Minibinder variants against a Pseudomonadota polyketide cyclase / dehydrase and lipid transport protein

Target sequence: MSTNNFATQSSPSAIHWPDEFRPGRVPIHIRNELNVRASPDSVWQVLIDAQRWPSFYPQASEVDLGGATTLEQDLNFSWKTMGLRINCNVREFEPESRLAWDAKGVGTWAYHAWLITPTATGCHVLTEETQHGWLCRLGQLMMPGSLHIKWHQVWLEKLELEAQCLDAGKNGH

Starting binder, 83 residues: EEVFEEAYDSDTYRLRFRLERDGNRFYLYLYFYVNGELDSEVEFEYEFDDDDDDDFDRFIDRLRRLLRENRDEFIDDFRDFYR

The two are predicted to dock like this:
């Protein structure tokens, strides 16, 4: 029984969900967050530089931006995550604030969103994903807890480290 | 050790399911081939309690049923993605 629907009903979600991917409309909802000790700008730059994801995020590989340098609004891109190739389109792109894409793989359809909010010590980063499809049903059978929650937290932690390096380089003068 | 393997083939595509057991852990591998080349390899892991023999049998029954009852859907999604 999913409890994720209550946030949509009792208070506005921080994420701008397409109706078909709203928590409670699909079986899988993954939510991770981290208070990041790095500037919103550096976090944003690391996040949209998807070609570099494999260098710091173990579950990312084979990123193809179709000739684009970084993620941008409406970009079609593909990559592999957790061994699965997915085709994505960037649906929301508000610099230093919001990034979201939908994704399609064999047996899986997903929406993945990010929200960056400035704080006194850096920024708060929220990442949420909803999924449906037979591959998700198979995953739930095999692994009662979500493997995505584990790896998305690793992603946030590695993102923080990369962003701190960028901040340090900017301030080194 | 291998518990079972199933494959669904066409001229261009192959979808393989391979279940292996190592002690009280299961590993389900999905292999997606396009023109004979491996394009995706998805791994799921399940760990069952040593004290629950019925858990093992129920798990295998549920997995086999899921794979067989959704075969056409698996093949259609696979073809659509790589089309």
């Amino acid at each position: 029984m999913s409890t994720n629907n209550f946030a949509t009903q009792s208070s506005p979600s921080a994420i701008h969900w397409p109706d078909e991917f709203r928590p409670g409309r699909v079986p899988i909802h993954i939510r991770n967050e981290l208070n990041v000790r790095a500037s919103p700008d550096s976090v944003w730059q690391v996040l949209i530089d998807a070609q570099r994801w494999p260098s710091f995020y173990p579950q990312a590989s084979e990123v193809d931006l179709g000739g684009a340098t970084t993620l941008e609004q409406d970009l079609n891109f593909s990559w592999k995550t957790m061994g699965l190739r997915i085709n994505c389109n960037v649906r929301e792109f508000e610099p230093e604030s919001r990034l979201a894409w939908d994704a399609k793989g064999v047996g899986t359809w997903a929406y993945h969103a990010w929200l960056i909010t400035p704080t006194a010590t850096g920024c708060h980063v929220l990442t949420e994903e909803t999924q449906h499809g037979w591959l998700c049903r198979l995953g739930q059978l095999m692994m009662p807890g979500s493997l995505h929650i584990k790896w998305h937290q690793v992603w946030l932690e590695k993102l923080e480290l990369e962003a701190q390096c960028l901040d340090a380089g900017k301030n080194g003068h | 050790e291998e518990v079972f393997e199933e494959a669904y083939d066409s001229d261009t595509y192959r979808l393989r399911f391979r279940l292996e057991r190592d002690g009280n852990r299961f590993y389900l591998y999905l292999y997606f081939y396009v023109n004979g080349e491996l394009d995706s390899e998805v791994e799921f892991e399940y760990e069952f309690d040593d004290d629950d023999d019925d858990d093992f049998d129920r798990f295998i029954d549920r997995l086999r049923r899921l794979l067989r009852e959704n075969r056409d859907e698996f093949i259609d999604d696979f073809r659509d993605f790589y089309r």

The site spans a target helix carrying Trp134, Leu138, Leu141 and Met142, and strands and loops around target Leu84 and Val106. The starting binder runs its fourth strand alongside target Gly83 to Arg85, while its sheet and helix cover the hydrophobic side chains. Every structure and outcome here is computed, with no affinity measurement behind it. Each variant is built on the template, meaning the best design so far, and all swaps are in the binder.

1. As long as p.Phe44Thr/p.Tyr46Leu/p.Asp77Val is included, the binder is predicted to underperform the template by far. In the template, Phe44 on the fourth strand covers target Leu135, Leu138, Gly139 and Met142, Tyr46 touches target Met142, and helical Asp77 hydrogen-bonds to target Trp134. The variant cannot be placed reliably, so lost aromatic packing and a lost hydrogen bond are only plausible causes. The swaps are dropped.

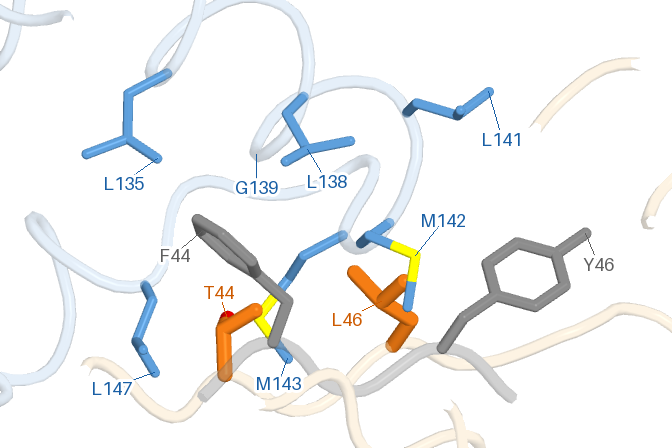
p.Phe44Thr/p.Tyr46Leu overlaid on the earlier pose near target Leu135, Leu138 and Met142, with old side chains gray, new ones orange and target residues blue. Each close-up shows one of several predicted models, with close polar atoms joined by dashes; only those that persist from model to model count as bonds in the text.

2. Relative to the template, p.Tyr46Arg/p.Leu66Phe makes the predicted interaction stronger. Binder Arg46 keeps the contact with target Met142 and adds a hydrogen bond to the target's Leu141 backbone. On the binder helix, Phe66 reaches target Arg137, Leu138 and Leu141, where leucine meets only Leu138. Either gain may outweigh the lost hydrogen bond from binder Asn70 to target Arg137. Both swaps enter the template.

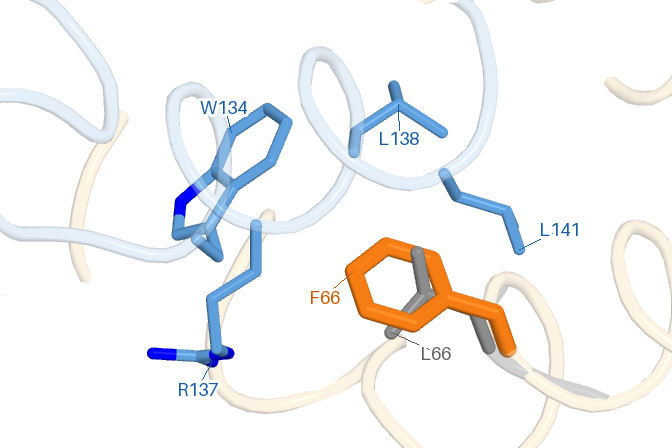
p.Leu66Phe beside target Trp134, Arg137, Leu138 and Leu141.

3. The computed verdict on p.Glu45Gly/p.Phe81Lys is essentially unchanged binding. Binder position 45 only grazes the target either way. Near the binder helix's end, Phe81 lies across target Arg85, Asn87 and Lys104 to Val106; lysine instead meets Lys104 and Trp109 and hydrogen-bonds to the Thr108 backbone. These new contacts may offset the lost packing. The template stays.

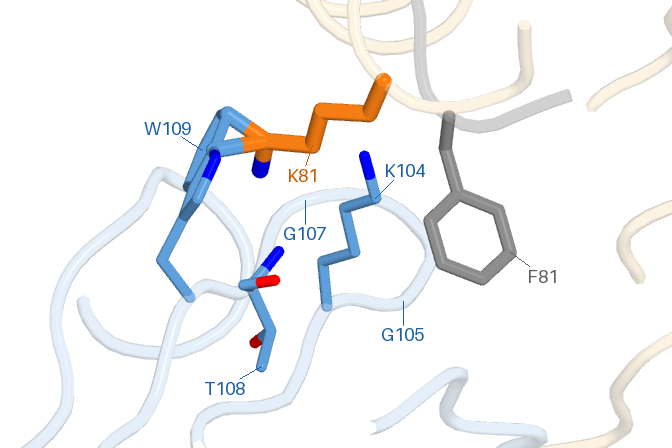
p.Phe81Lys near target Lys104, Thr108 and Trp109, with the old binder overlaid on the new pose.

4. Once p.Phe59Asp/p.Asp77Asn is introduced, the modelled interaction weakens. Binder helix position 59 loses its hold on target Met142. Binder Asn77 retains the hydrogen bond to target Trp134 and adds one to the target's Gly107 backbone. Trading a ring for a charge beside a hydrophobic patch looks the likelier cost, though neither swap is isolated. Neither is kept.

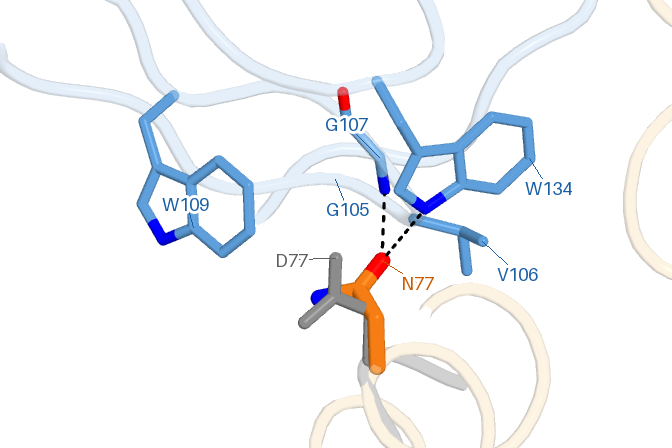
p.Asp77Asn among target Gly107, Trp109 and Trp134.

5. Probably, p.Phe44His/p.Phe74Ala/p.Phe81Met leaves the binder holding the target less tightly, as modelled. Binder His44 retains only target Met142, and binder Met81 only target Gly105 and Val106. Binder Ala74 still touches target Trp134, but has little surface to offer. Thinner hydrophobic coverage could explain the decline, and all three phenylalanines stay.

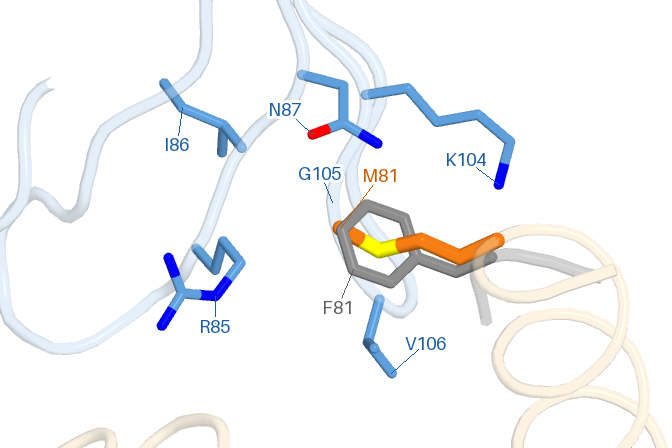
p.Phe81Met near target Arg85, Asn87, Gly105 and Val106.

6. It would seem that p.Asn70Tyr leaves predicted affinity higher. On the binder helix, Asn70 merely brushes target Arg137, whereas tyrosine rests against target Trp134. Binder Leu15 also gains contact with that tryptophan, while binder Glu73 loses both its contact there and its salt bridge to target Arg137. Covering the indole with an aromatic ring appears worth that price. The swap is carried forward.

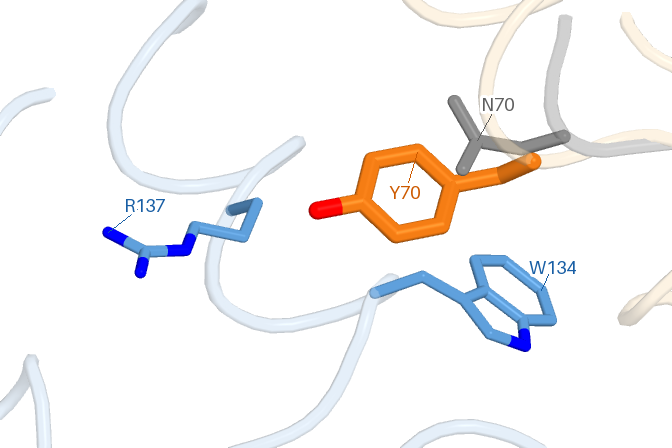
p.Asn70Tyr beside target Trp134 and Arg137.

7. With p.Phe44Trp included, the binder is expected to track the template closely. The larger ring keeps phenylalanine's partners and reaches target Met143, but binder Leu63 loses target Leu141. The patch seems to accept a bigger aromatic without rewarding it. Phe44 stays.

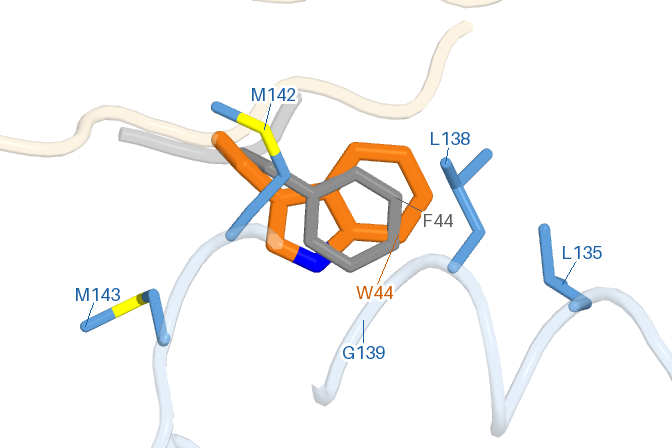
p.Phe44Trp against target Leu135, Leu138, Met142 and Met143.

8. Relative to the template, p.Glu45Asp/p.Phe81Trp makes the computed interaction weaker. Binder position 45 remains marginal. Binder Trp81 holds target Lys104 to Val106 but gives up Arg85 to Asn87, and binder Leu30, Phe32 and Phe59 also lose packing. The bulkier ring may seat poorly, although it is not tried alone. The pair is discarded.

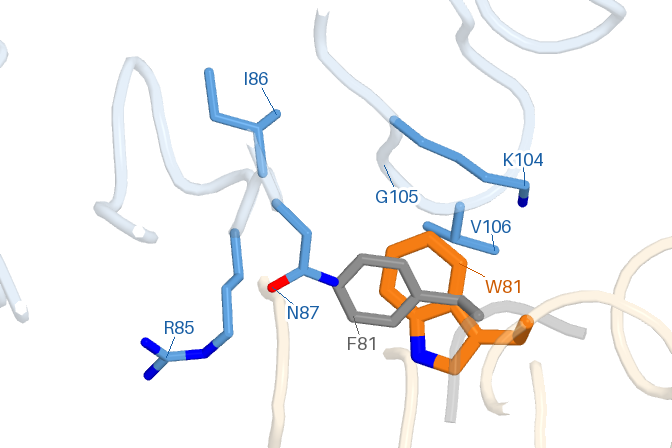
p.Phe81Trp near target Arg85 to Asn87 and Lys104 to Val106.

9. The verdict on p.Glu41Val is about the same predicted binding. This fourth-strand position loses its backbone hydrogen bond with target Gly83, and binder Ser40 loses its contacts with target Leu84 and Arg85. The contacts do not explain why this costs so little. The template is retained.

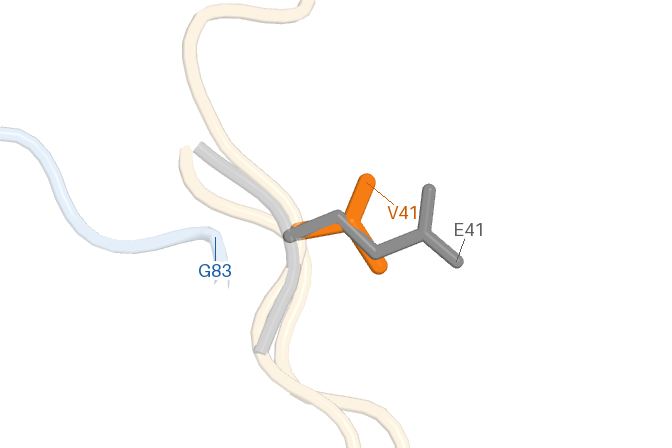
p.Glu41Val next to target Gly83.

10. Once p.Val3Ala/p.Ile75Leu is introduced, the predicted interaction persists much as before. Binder positions 3, on the first strand, and 75, on the helix, make no lasting target contact before or after, which fits the result. Neither swap is adopted.

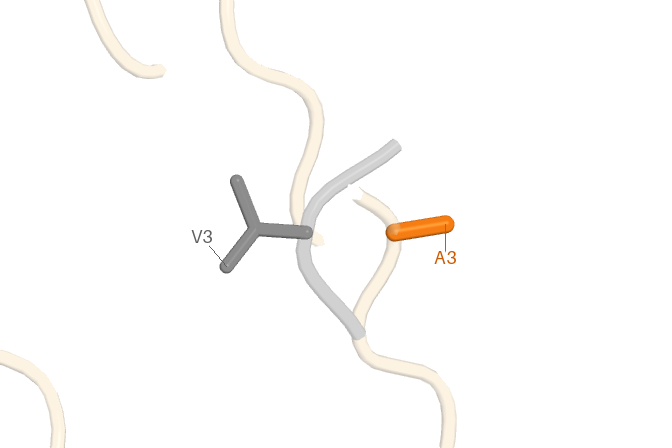
p.Val3Ala, with no target residue close enough to draw.

11. Probably, p.Glu41Val/p.Phe81Arg leaves the modelled complex less tightly bound. Binder Val41 keeps the backbone bond with target Gly83 this time, but binder Arg81 only skims the surface that phenylalanine covers. Since p.Glu41Val alone is neutral, arginine is the likely cause. Charge alone seems an insufficient reason, because lysine finds replacement contacts in variant 3. Both swaps are dropped.

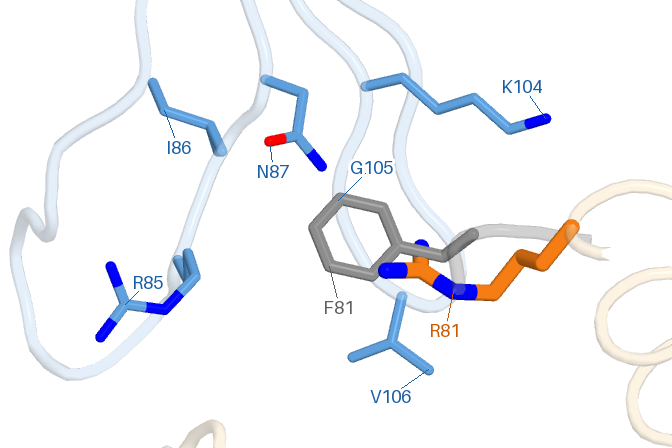
p.Phe81Arg near target Asn87 and Lys104 to Val106.

12. It would seem that p.Phe44Leu/p.Leu63Gln/p.Tyr70Phe leaves computed affinity far lower. Binder Leu44 reaches only target Met142, binder Gln63 scarcely meets target Leu141, and binder Phe70 leaves target Trp134. Packing thus thins all along the target helix, which may explain the size of the drop without singling out one swap. The template stands.

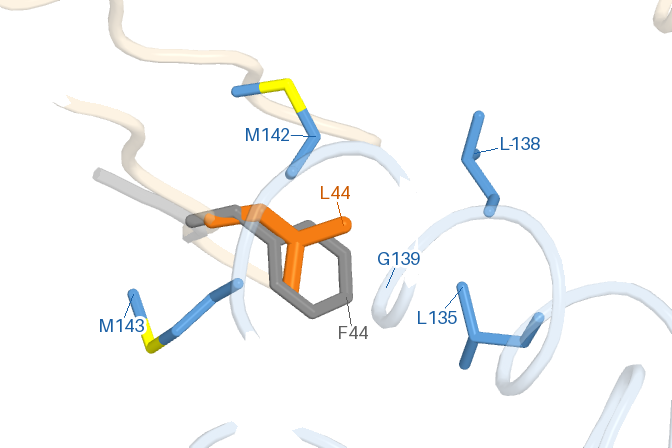
p.Phe44Leu facing target Leu135, Leu138, Gly139 and Met142.

13. As long as p.Glu2Ile/p.Phe26Ala/p.Phe78Met is included, the binder is predicted to outbind the template. Before and after, binder strand position 2 has no stable target contact, strand position 26 grazes target Met142, and helix position 78 rests on target Val106. The contacts therefore do not account for the gain. All three swaps join the template.

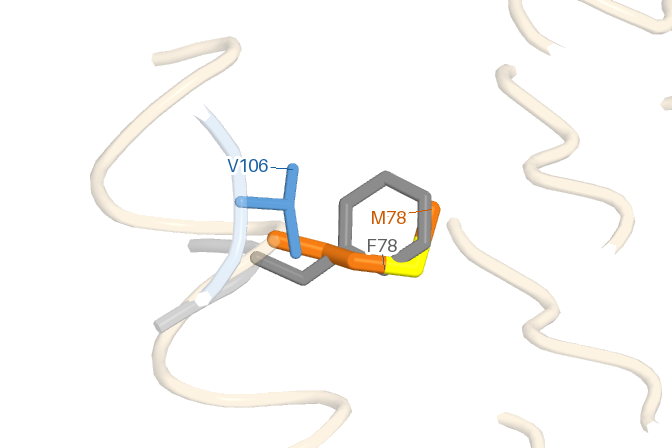
p.Phe78Met beside target Val106.

14. Relative to the template, p.Ala26Glu/p.Asp77Leu makes the predicted interaction far weaker. Binder Leu77 touches target Trp109 and Trp134, but its side chain cannot accept the indole's hydrogen bond. Binder Glu26 brings a charge near target Met142, and binder Arg46 loses its bond to target Leu141. Either swap could be responsible, and neither is kept.

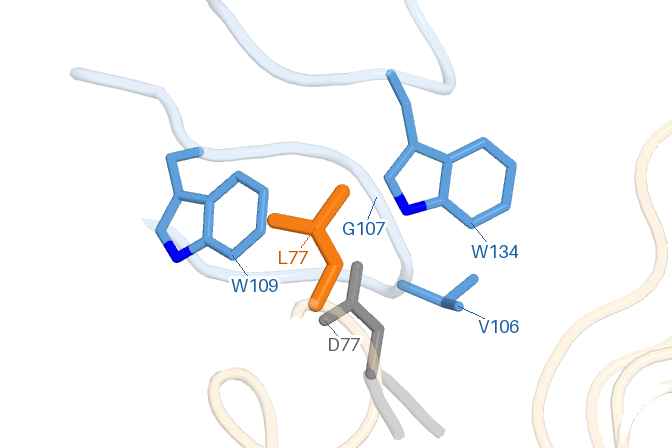
p.Asp77Leu among target Val106, Gly107, Trp109 and Trp134.

15. The modelled verdict on p.Tyr70Val/p.Met78Gln is reduced binding. Binder Val70 still meets target Trp134, though with a smaller side chain, while polar Gln78 no longer holds target Val106. Both changes plausibly bury less hydrophobic surface. The template keeps Tyr70 and Met78.

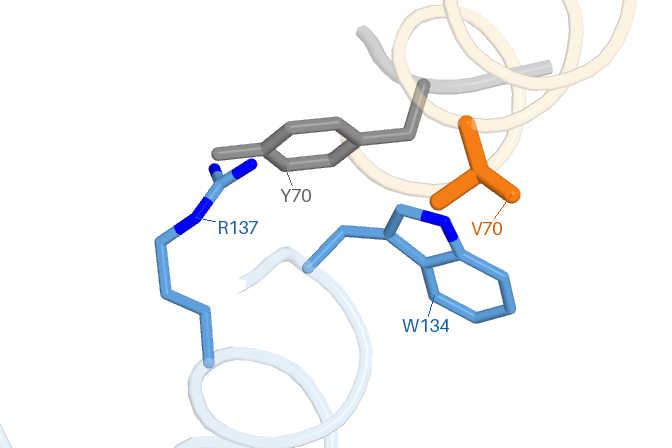
p.Tyr70Val beside target Trp134 and Arg137.

16. Once p.Arg62Met is introduced, the computed interaction remains about as it was. Both side chains lean from the binder helix onto target Leu141, suggesting that arginine's aliphatic stem does the same job as methionine. The swap is not adopted.

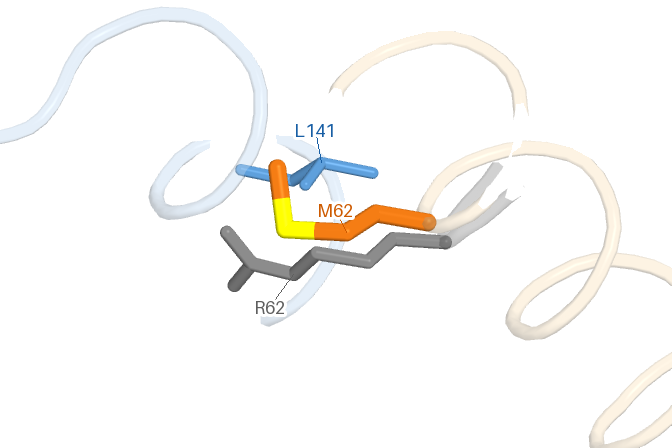
p.Arg62Met next to target Leu141.

The best design overall is variant 13, which carries p.Glu2Ile/p.Phe26Ala/p.Tyr46Arg/p.Leu66Phe/p.Asn70Tyr/p.Phe78Met. It is predicted to bind far better than the start, with a confidently modelled interface.

Final sequence: EIVFEEAYDSDTYRLRFRLERDGNRAYLYLYFYVNGELDSEVEFEREFDDDDDDDFDRFIDRLRRFLREYRDEFIDDMRDFYR

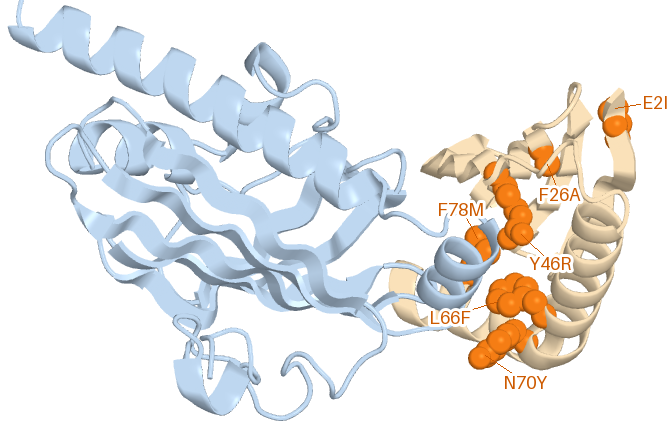
The whole final complex, with the target pale blue, the binder pale orange and side chains that differ from the start as orange spheres.

The predictions favor broad hydrophobic coverage of the target helix. That means phenylalanine or tryptophan at binder position 44, nonpolar residues at 59 and 63, and tyrosine at 70 against target Trp134, the only gain traced to a single swap. Binder Phe74 also lines that tryptophan, and binder Asp77 hydrogen-bonds to it. Binder Arg46 and Phe66 are favored as a pair, supplying a hydrogen bond to the target backbone and wider packing.

Over the target's strands and loops, the predictions favor binder Phe81, which spans the segments around target Ile86 and Val106, with a nonpolar side chain such as methionine at binder position 78. They argue against arginine at binder position 81. On the weaker evidence of combined swaps, they also disfavor tryptophan or methionine there, smaller side chains at 44, 70 and 74, polar ones at 59, 63 and 78, and hydrophobic replacements for Asp77.